Design review of a minibinder against the sulfurtransferase TusA

The target was the bacterial sulfurtransferase TusA.

Target sequence: MKDLDIMPDQTLDLRGLKCPLPVLKARRAIKAMDKGEQLEVLADDPAAVLDFAHFCEVDQHELEESSSDDTGDGPPTLRFLIRV

Starting binder sequence: VARQLLAEEIVTLKGILRDWRRLLSEALARPRTSGNRRDIAAYRQNIRVPERTLRETQAAYAQ

A model of the two together, with the target as the first chain:
């Protein structure tokens, strides 16, 4: 890994999962993390955009990045970077 | 401990449903263009999956 600016403490690859599973699994992972740590989530369900924005607002996490990569032939990969 | 995790997930699922129901309500208030009709159908579909998951999670919590 060469990304010196972003070194997430944990990465969850949740592509292939549909609403509400990505948020539920991310919530479980966060319970094992310390405040201030970073969780990276990969998803491909378009509903994840709204679900993670809502989740971070309600559970008081900072959504530091929300991006989409649609350069492949499949559904776009959504990437969320969450500060716990 | 496992019951506490299920209870917390139930709260999360209810919040997800509240958000999608709000989007549906706003879409129903807009004029019926073809794009708006597609949004309404998509939002209704997005409500059904968390509703099923909520029922299943509530049943697991009760066991």
């Amino acid at each position: 890994m060469k990304d010196l600016d972003i070194m997430p403490d944990q990465t969850l690859d949740l592509r292939g999962l549909k609403c509400p599973l990505p948020v539920l699994k991310a919530r479980r992972a966060i319970k094992a993390m310390d405040k201030g740590e970073q969780l990276e989530v990969l998803a491909d369900d378009p509903a994840a955009v709204l679900d993670f924005a809502h989740f971070c607002e309600v559970d008081q996490h900072e959504l530091e990045e929300s991006s989409s990569d649609d350069t492949g032939d499949g559904p776009p990969t959504l990437r969320f970077l969450i500060r716990v | 401990v496992a019951r506490q995790l299920l209870a917390e997930e139930i709260v999360t699922l209810k919040g997800i449903l509240r958000d999608w129901r709000r989007l549906l309500s706003e879409a129903l208030a807009r004029p019926r263009t073809s794009g708006n009709r597609r949004d309404i159908a998509a939002y209704r579909q997005n409500i059904r999956v968390p509703e099923r998951t909520l029922r299943e999670t509530q049943a697991a919590y009760a066991q």

All structures and mutation effects described here were computed, and none was measured by experiment.

1. The Glu9 to Gln variant of the binder was predicted to bind less tightly than the parent sequence, here the starting design. On helix 1, Glu9 had rested against the target's Leu24 and formed a salt bridge with its Arg28. The variant could not be placed reliably, but glutamine has nearly the same shape without the charge, so loss of the ion pair was the likely cause. Glu9 was kept.

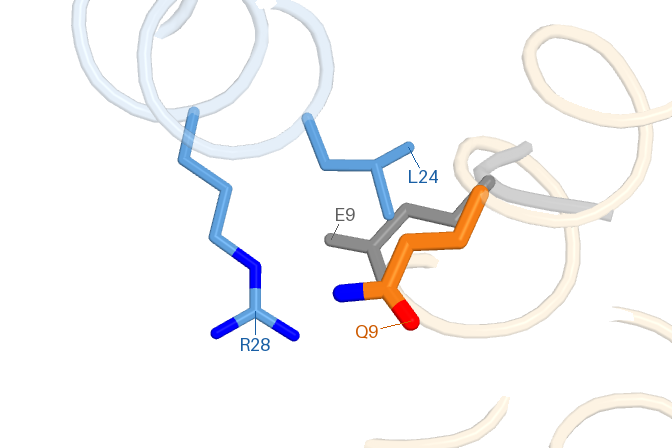
Glu9 to Gln, laid onto the parent's pose, with the old side chain in gray, the new one in orange and target residues Leu24 and Arg28 in blue. Dashes in these pictures mark polar contacts in a single prediction; the text goes by what most predictions agree on, which may be fewer bonds.

2. When Glu8 on helix 1 was mutated to Ile, predicted binding worsened. The glutamate had made a salt bridge with the target's Lys31. No dependable model showed where isoleucine went, but a hydrocarbon side chain cannot pair with the charged tip of a lysine, which probably explained the loss. The mutation was dropped.

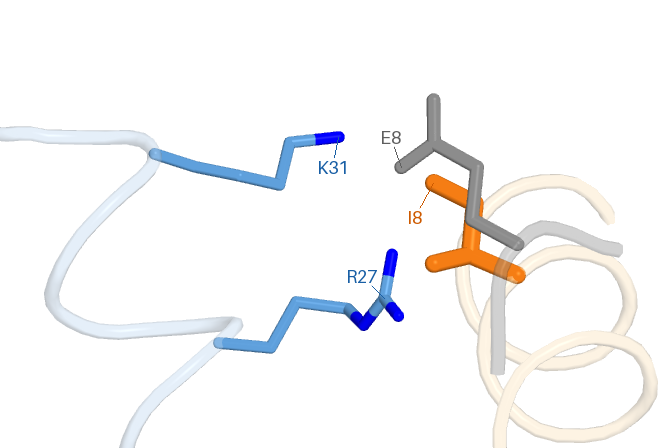
Glu8 to Ile, beside target residues Arg27 and Lys31.

3. Under the mutation Trp20 to Tyr, the modelled interface became weaker. From helix 1, Trp20 had lain against Ala47 and Leu50 of the target and hydrogen-bonded to its Asp51. Tyrosine is also aromatic and can donate a hydrogen bond, but its smaller ring may have been unable to serve both roles here. Its placement was uncertain, and Trp20 stayed.

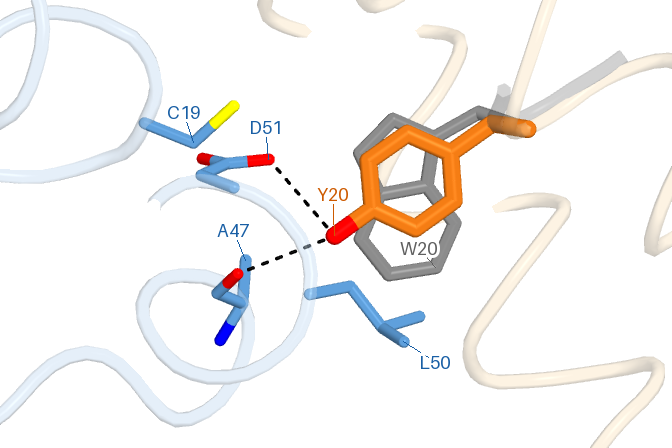
Trp20 to Tyr, with target residues Cys19, Ala47, Leu50 and Asp51.

4. With Glu9 changed to Ser, the binder's predicted hold on the target loosened. Serine is short and neutral, so it presumably gave up the salt bridge to the target's Arg28 along with much of the packing against Leu24. No trustworthy structure was available to confirm this, and the parent sequence was retained.

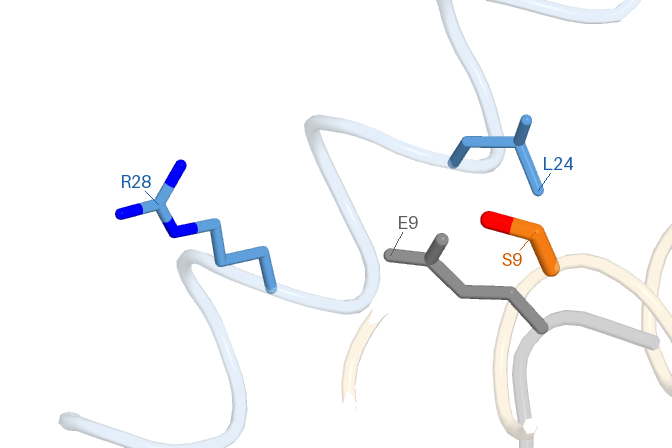
Glu9 to Ser, with target residues Leu24 and Arg28.

5. The Leu5 to Met variant was predicted to bind about as tightly as the parent sequence. Leu5, near the start of helix 1, had leaned on the target's Lys31. The variant's binding mode was unresolved, although either nonpolar residue could plausibly cover the hydrocarbon stem of a lysine. Leu5 remained in place.

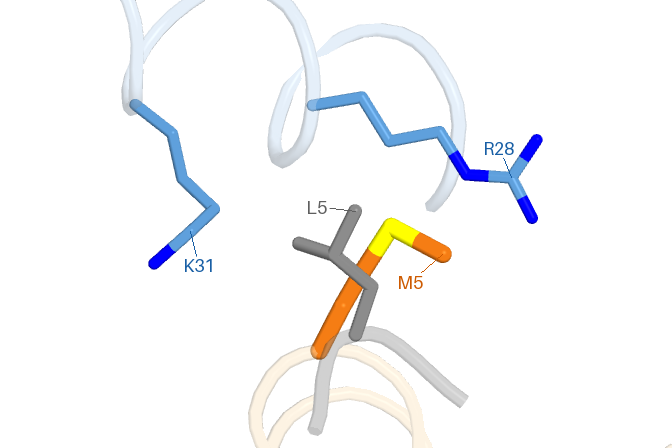
Leu5 to Met, near target residues Arg28 and Lys31.

6. For Pro50 to Ile, on helix 2, the computed consequence was improved binding. Proline had touched Cys19 in a target loop, whereas isoleucine reached both Cys19 and the adjacent Pro20. Elsewhere, the binder's Ile16 gained contact with the target's His54, and the binder's Thr12 lost its packing against Leu24 of the target. Fuller nonpolar coverage of the loop probably helped, as might the removal of a proline from a helix. Ile50 entered the parent sequence.

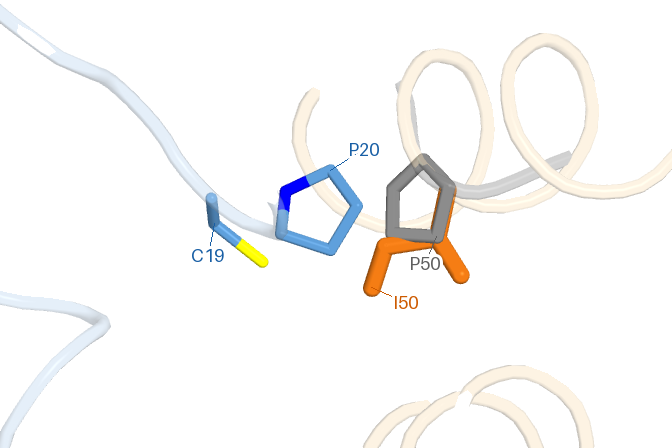
Pro50 to Ile, with target residues Cys19 and Pro20.

7. Under Ile16 to Tyr, the predicted interface became much weaker. In the current parent sequence, this helix 1 isoleucine had sat against Pro20 and His54 of the target. The variant yielded no reliable complex, but a large, rigid ring may have been too bulky for the space between them. Tyrosine was not carried forward.

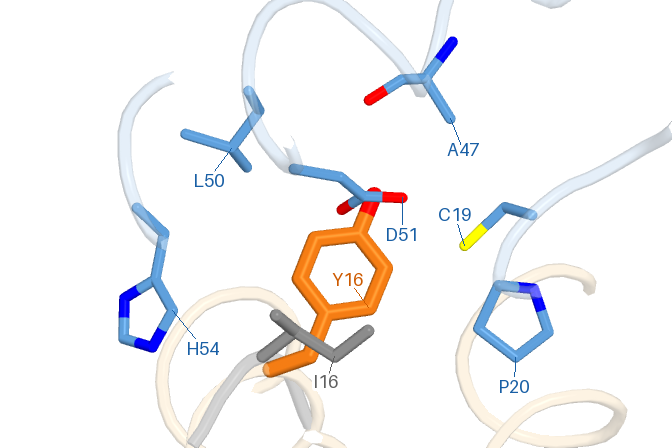
Ile16 to Tyr, laid onto the parent's pose, among target residues including Pro20, Leu50, Asp51 and His54.

8. With Asp19 mutated to Ser, the binder's computed hold was essentially unchanged. Asp19, on helix 1, had both touched and hydrogen-bonded to the target's His54. Serine kept the contact without the hydrogen bond, while the binder's Thr12 gained packing against the target's Arg27. This suggested that the bond was worth little or that its loss was offset. The parent sequence kept Asp19.

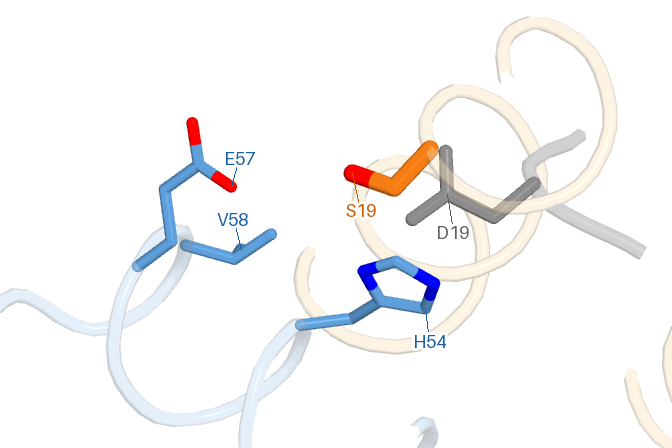
Asp19 to Ser, with target residues His54, Glu57 and Val58.

9. The Ile16 to Met variant was predicted to bind more tightly than the parent sequence. Isoleucine had contacted the target's Pro20 and His54, whereas methionine lay against its Pro20, Val23 and Asp51. A longer, unbranched and flexible side chain apparently fitted better where the target's loop met its helices. Met16 was carried forward alongside Ile50.

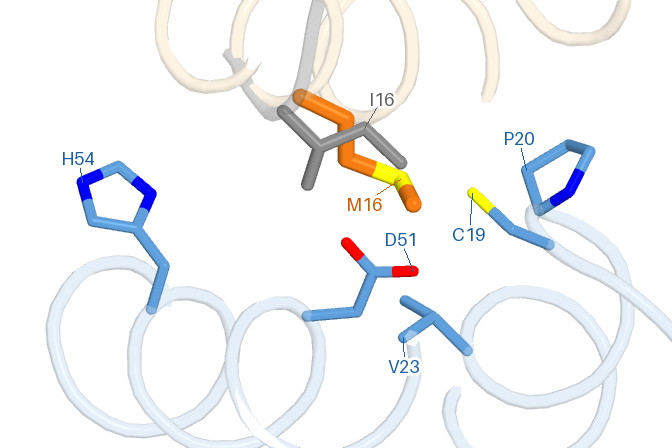
Ile16 to Met, with target residues Cys19, Pro20, Val23, Asp51 and His54.

10. When Leu13 on helix 1 was mutated to Val, modelled binding worsened. Leucine had spanned Pro20 and Leu24 of the target, but the shorter valine reached only Leu24. Lost nonpolar contact with the proline was the likeliest reason, perhaps compounded by valine's lower preference for helices. Leu13 was retained.

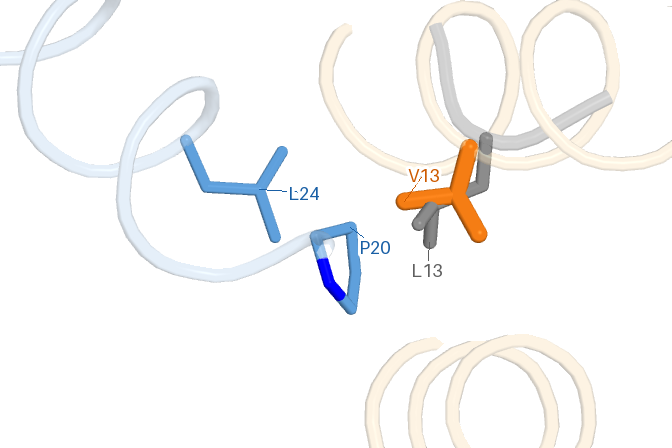
Leu13 to Val, beside target residues Pro20 and Leu24.

11. Under Glu9 to Tyr, the computed interface became far weaker. Tyrosine offered no negative charge for the target's Arg28, and its ring may have been hard to accommodate where glutamate had lain against the target's Leu24. Both points remained inferences, since the variant's position on the target was uncertain. The mutation was discarded.

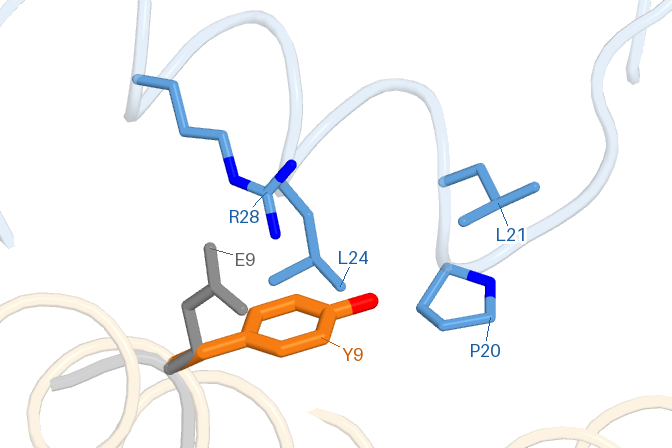
Glu9 to Tyr, laid onto the parent's pose, with target residues Pro20, Leu21, Leu24 and Arg28.

12. With Met16 changed to Arg, the predicted hold on the target loosened sharply. Methionine had nestled against the target's Pro20, Val23 and Asp51, and no credible arrangement emerged for arginine. Although Asp51 might seem a natural partner, burying a bulky charged group beside the proline and valine probably cost more than any ion pair could repay. Met16 stayed.

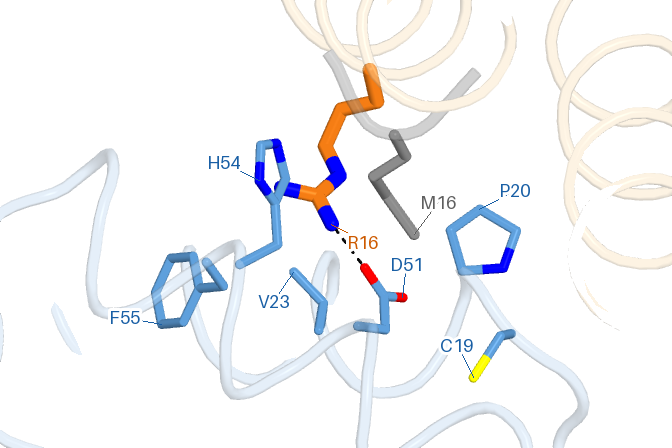
Met16 to Arg, among target residues including Pro20, Val23, Asp51 and His54.

13. The Glu8 to Asp variant was predicted to bind far less tightly than the parent sequence. By this step, Glu8 lay against the target's Arg27 and formed salt bridges with both Arg27 and Lys31. Aspartate preserved all of these, so the contacts did not explain the result. The shorter side chain may have made the same pairings with poorer geometry. Glu8 was kept.

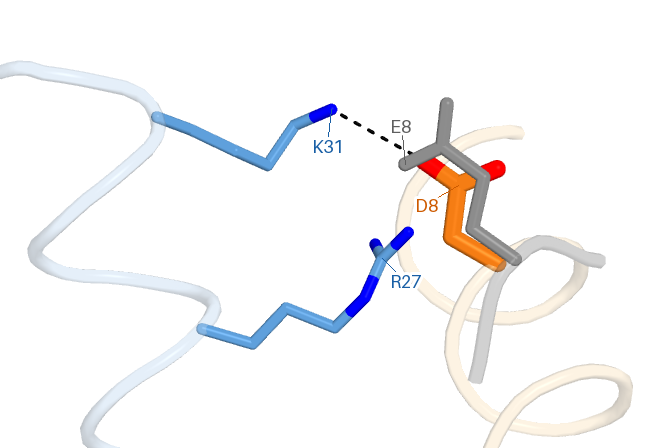
Glu8 to Asp, with target residues Arg27 and Lys31.

14. For Ile50 to Leu, the computed consequence was much worse binding. Both isomers touched Cys19 and Pro20 of the target, leaving no change in contact partners to account for so large a drop. Isoleucine branches closer to the backbone, and that shape may have matched the loop more closely. Ile50 remained in the parent sequence.

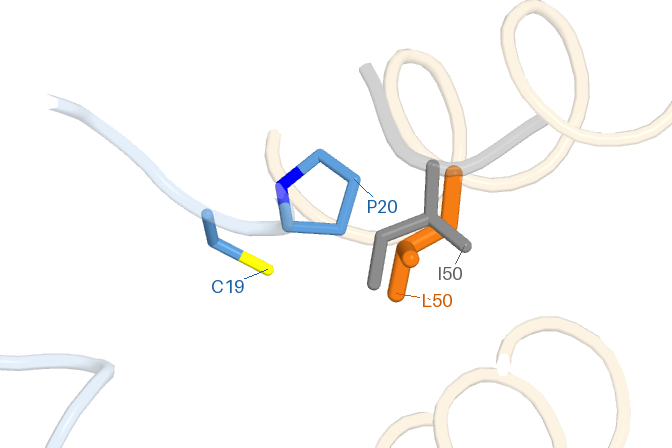
Ile50 to Leu, with target residues Cys19 and Pro20.

15. Under Glu9 to Gln, now made in a parent sequence carrying Met16 and Ile50, the modelled interface became much weaker. Glu9 had still been engaged with the target's Leu24 and Arg28, and the glutamine variant again could not be positioned with confidence. The penalty was larger than in step 1 and again pointed to a need for the charge. Glutamine was not adopted.

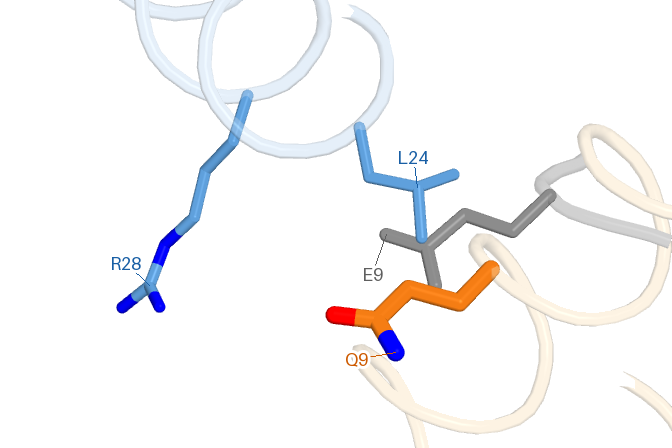
Glu9 to Gln, beside target residues Leu24 and Arg28.

16. With Trp20 mutated to Val, the binder's expected hold loosened greatly. The variant's contacts could not be established, but valine has no side-chain donor for the target's Asp51 and is probably too small to cover its Ala47 and Leu50. Together with step 3, this suggested that the site favored the indole's combination of a broad face and an NH group. Trp20 was retained.

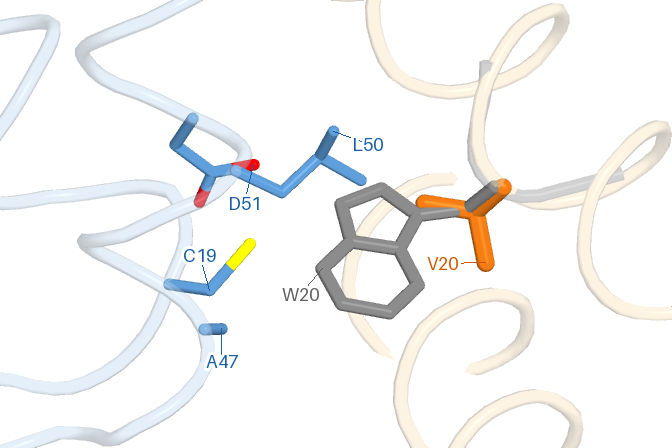
Trp20 to Val, laid onto the parent's pose, with target residues Cys19, Ala47, Leu50 and Asp51.

17. The Glu9 to Asp variant was predicted to bind much less tightly than the parent sequence. Aspartate kept the contact with the target's Leu24 and the salt bridge to Arg28, and added a bridge to Arg27. The binder's Glu8 also gained a backbone hydrogen bond to Arg27, while the binder's Leu5 lost contact with Arg28. These changes did not readily explain a large loss, though the shorter acid may have strained the local fit. Charge alone seemed insufficient, and Glu9 stayed.

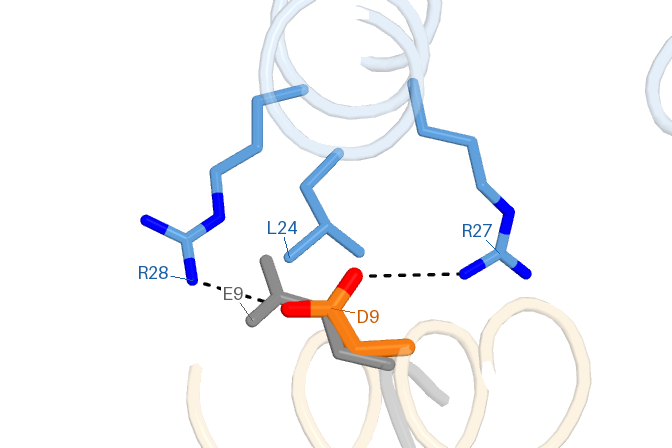
Glu9 to Asp, with target residues Leu24, Arg27 and Arg28.

18. When Asp19 was mutated to Phe, predicted binding improved greatly. Phenylalanine gave up the hydrogen bond to the target's His54 but still lay against that residue and also reached its Leu50. The binder's Thr12 and Trp20 gained packing against the target's Arg27 and Asp51, respectively. Since serine had removed the same charge and hydrogen bond with little effect, the benefit probably came from the ring's added nonpolar surface. Phe19 was carried forward.

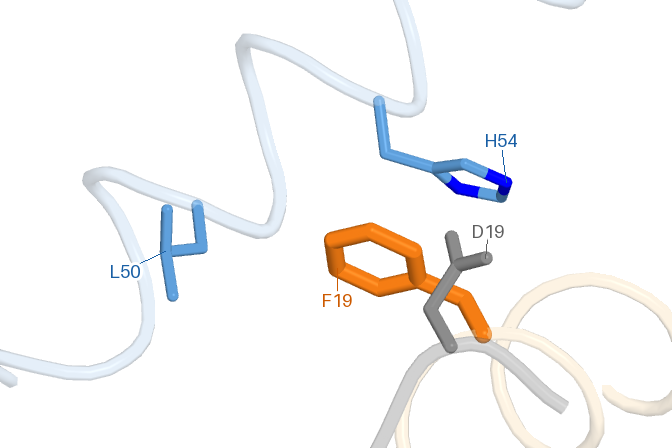
Asp19 to Phe, with target residues Leu50 and His54.

The best design overall combined Ile16 to Met, Asp19 to Phe and Pro50 to Ile. It was predicted to bind far better than the starting design, and its interface was modelled with confidence.

Final binder sequence: VARQLLAEEIVTLKGMLRFWRRLLSEALARPRTSGNRRDIAAYRQNIRVIERTLRETQAAYAQ

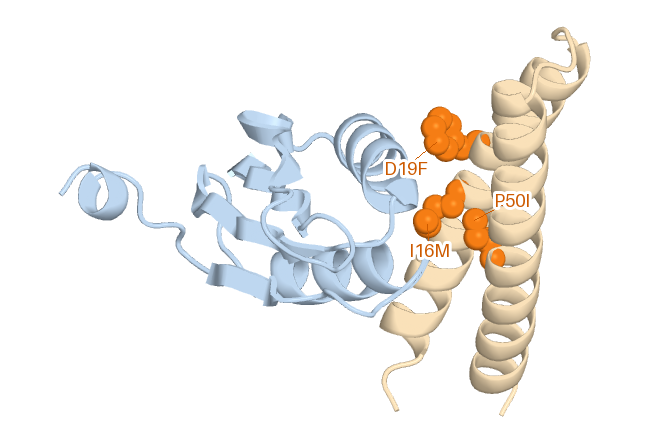
The whole final complex, with the target in pale blue, the binder in pale orange and the side chains that differ from the start as orange spheres.

Taken together, the predictions favored closely fitted nonpolar side chains around the target's Cys19 and Pro20 loop and the neighboring helices. On the binder, these were leucine at 13 to span the target's Pro20 and Leu24, flexible methionine at 16 against its Pro20, Val23 and Asp51, and isoleucine at 50 over the loop. Aromatic residues suited the adjoining patch, with the binder's Phe19 on the target's Leu50 and His54, and the binder's Trp20 covering the target's Ala47 and Leu50 while hydrogen-bonding to Asp51.

Opposite the target's basic Arg27, Arg28 and Lys31, the predictions favored glutamate at binder positions 8 and 9, apparently for both charge and reach. Position 5 accepted leucine or methionine. The binder's Thr12 and Thr53 also contacted the target but were never varied, so their preferences remained unknown.

The changes to avoid, by these predictions, were neutral or shorter residues at 8 and 9, smaller ones at 13 and 20, tyrosine or arginine at 16, and leucine or proline at 50. Even conservative mutations that kept every contact partner could carry a large computed penalty, so side-chain length and branching appeared to matter to this target alongside chemical class.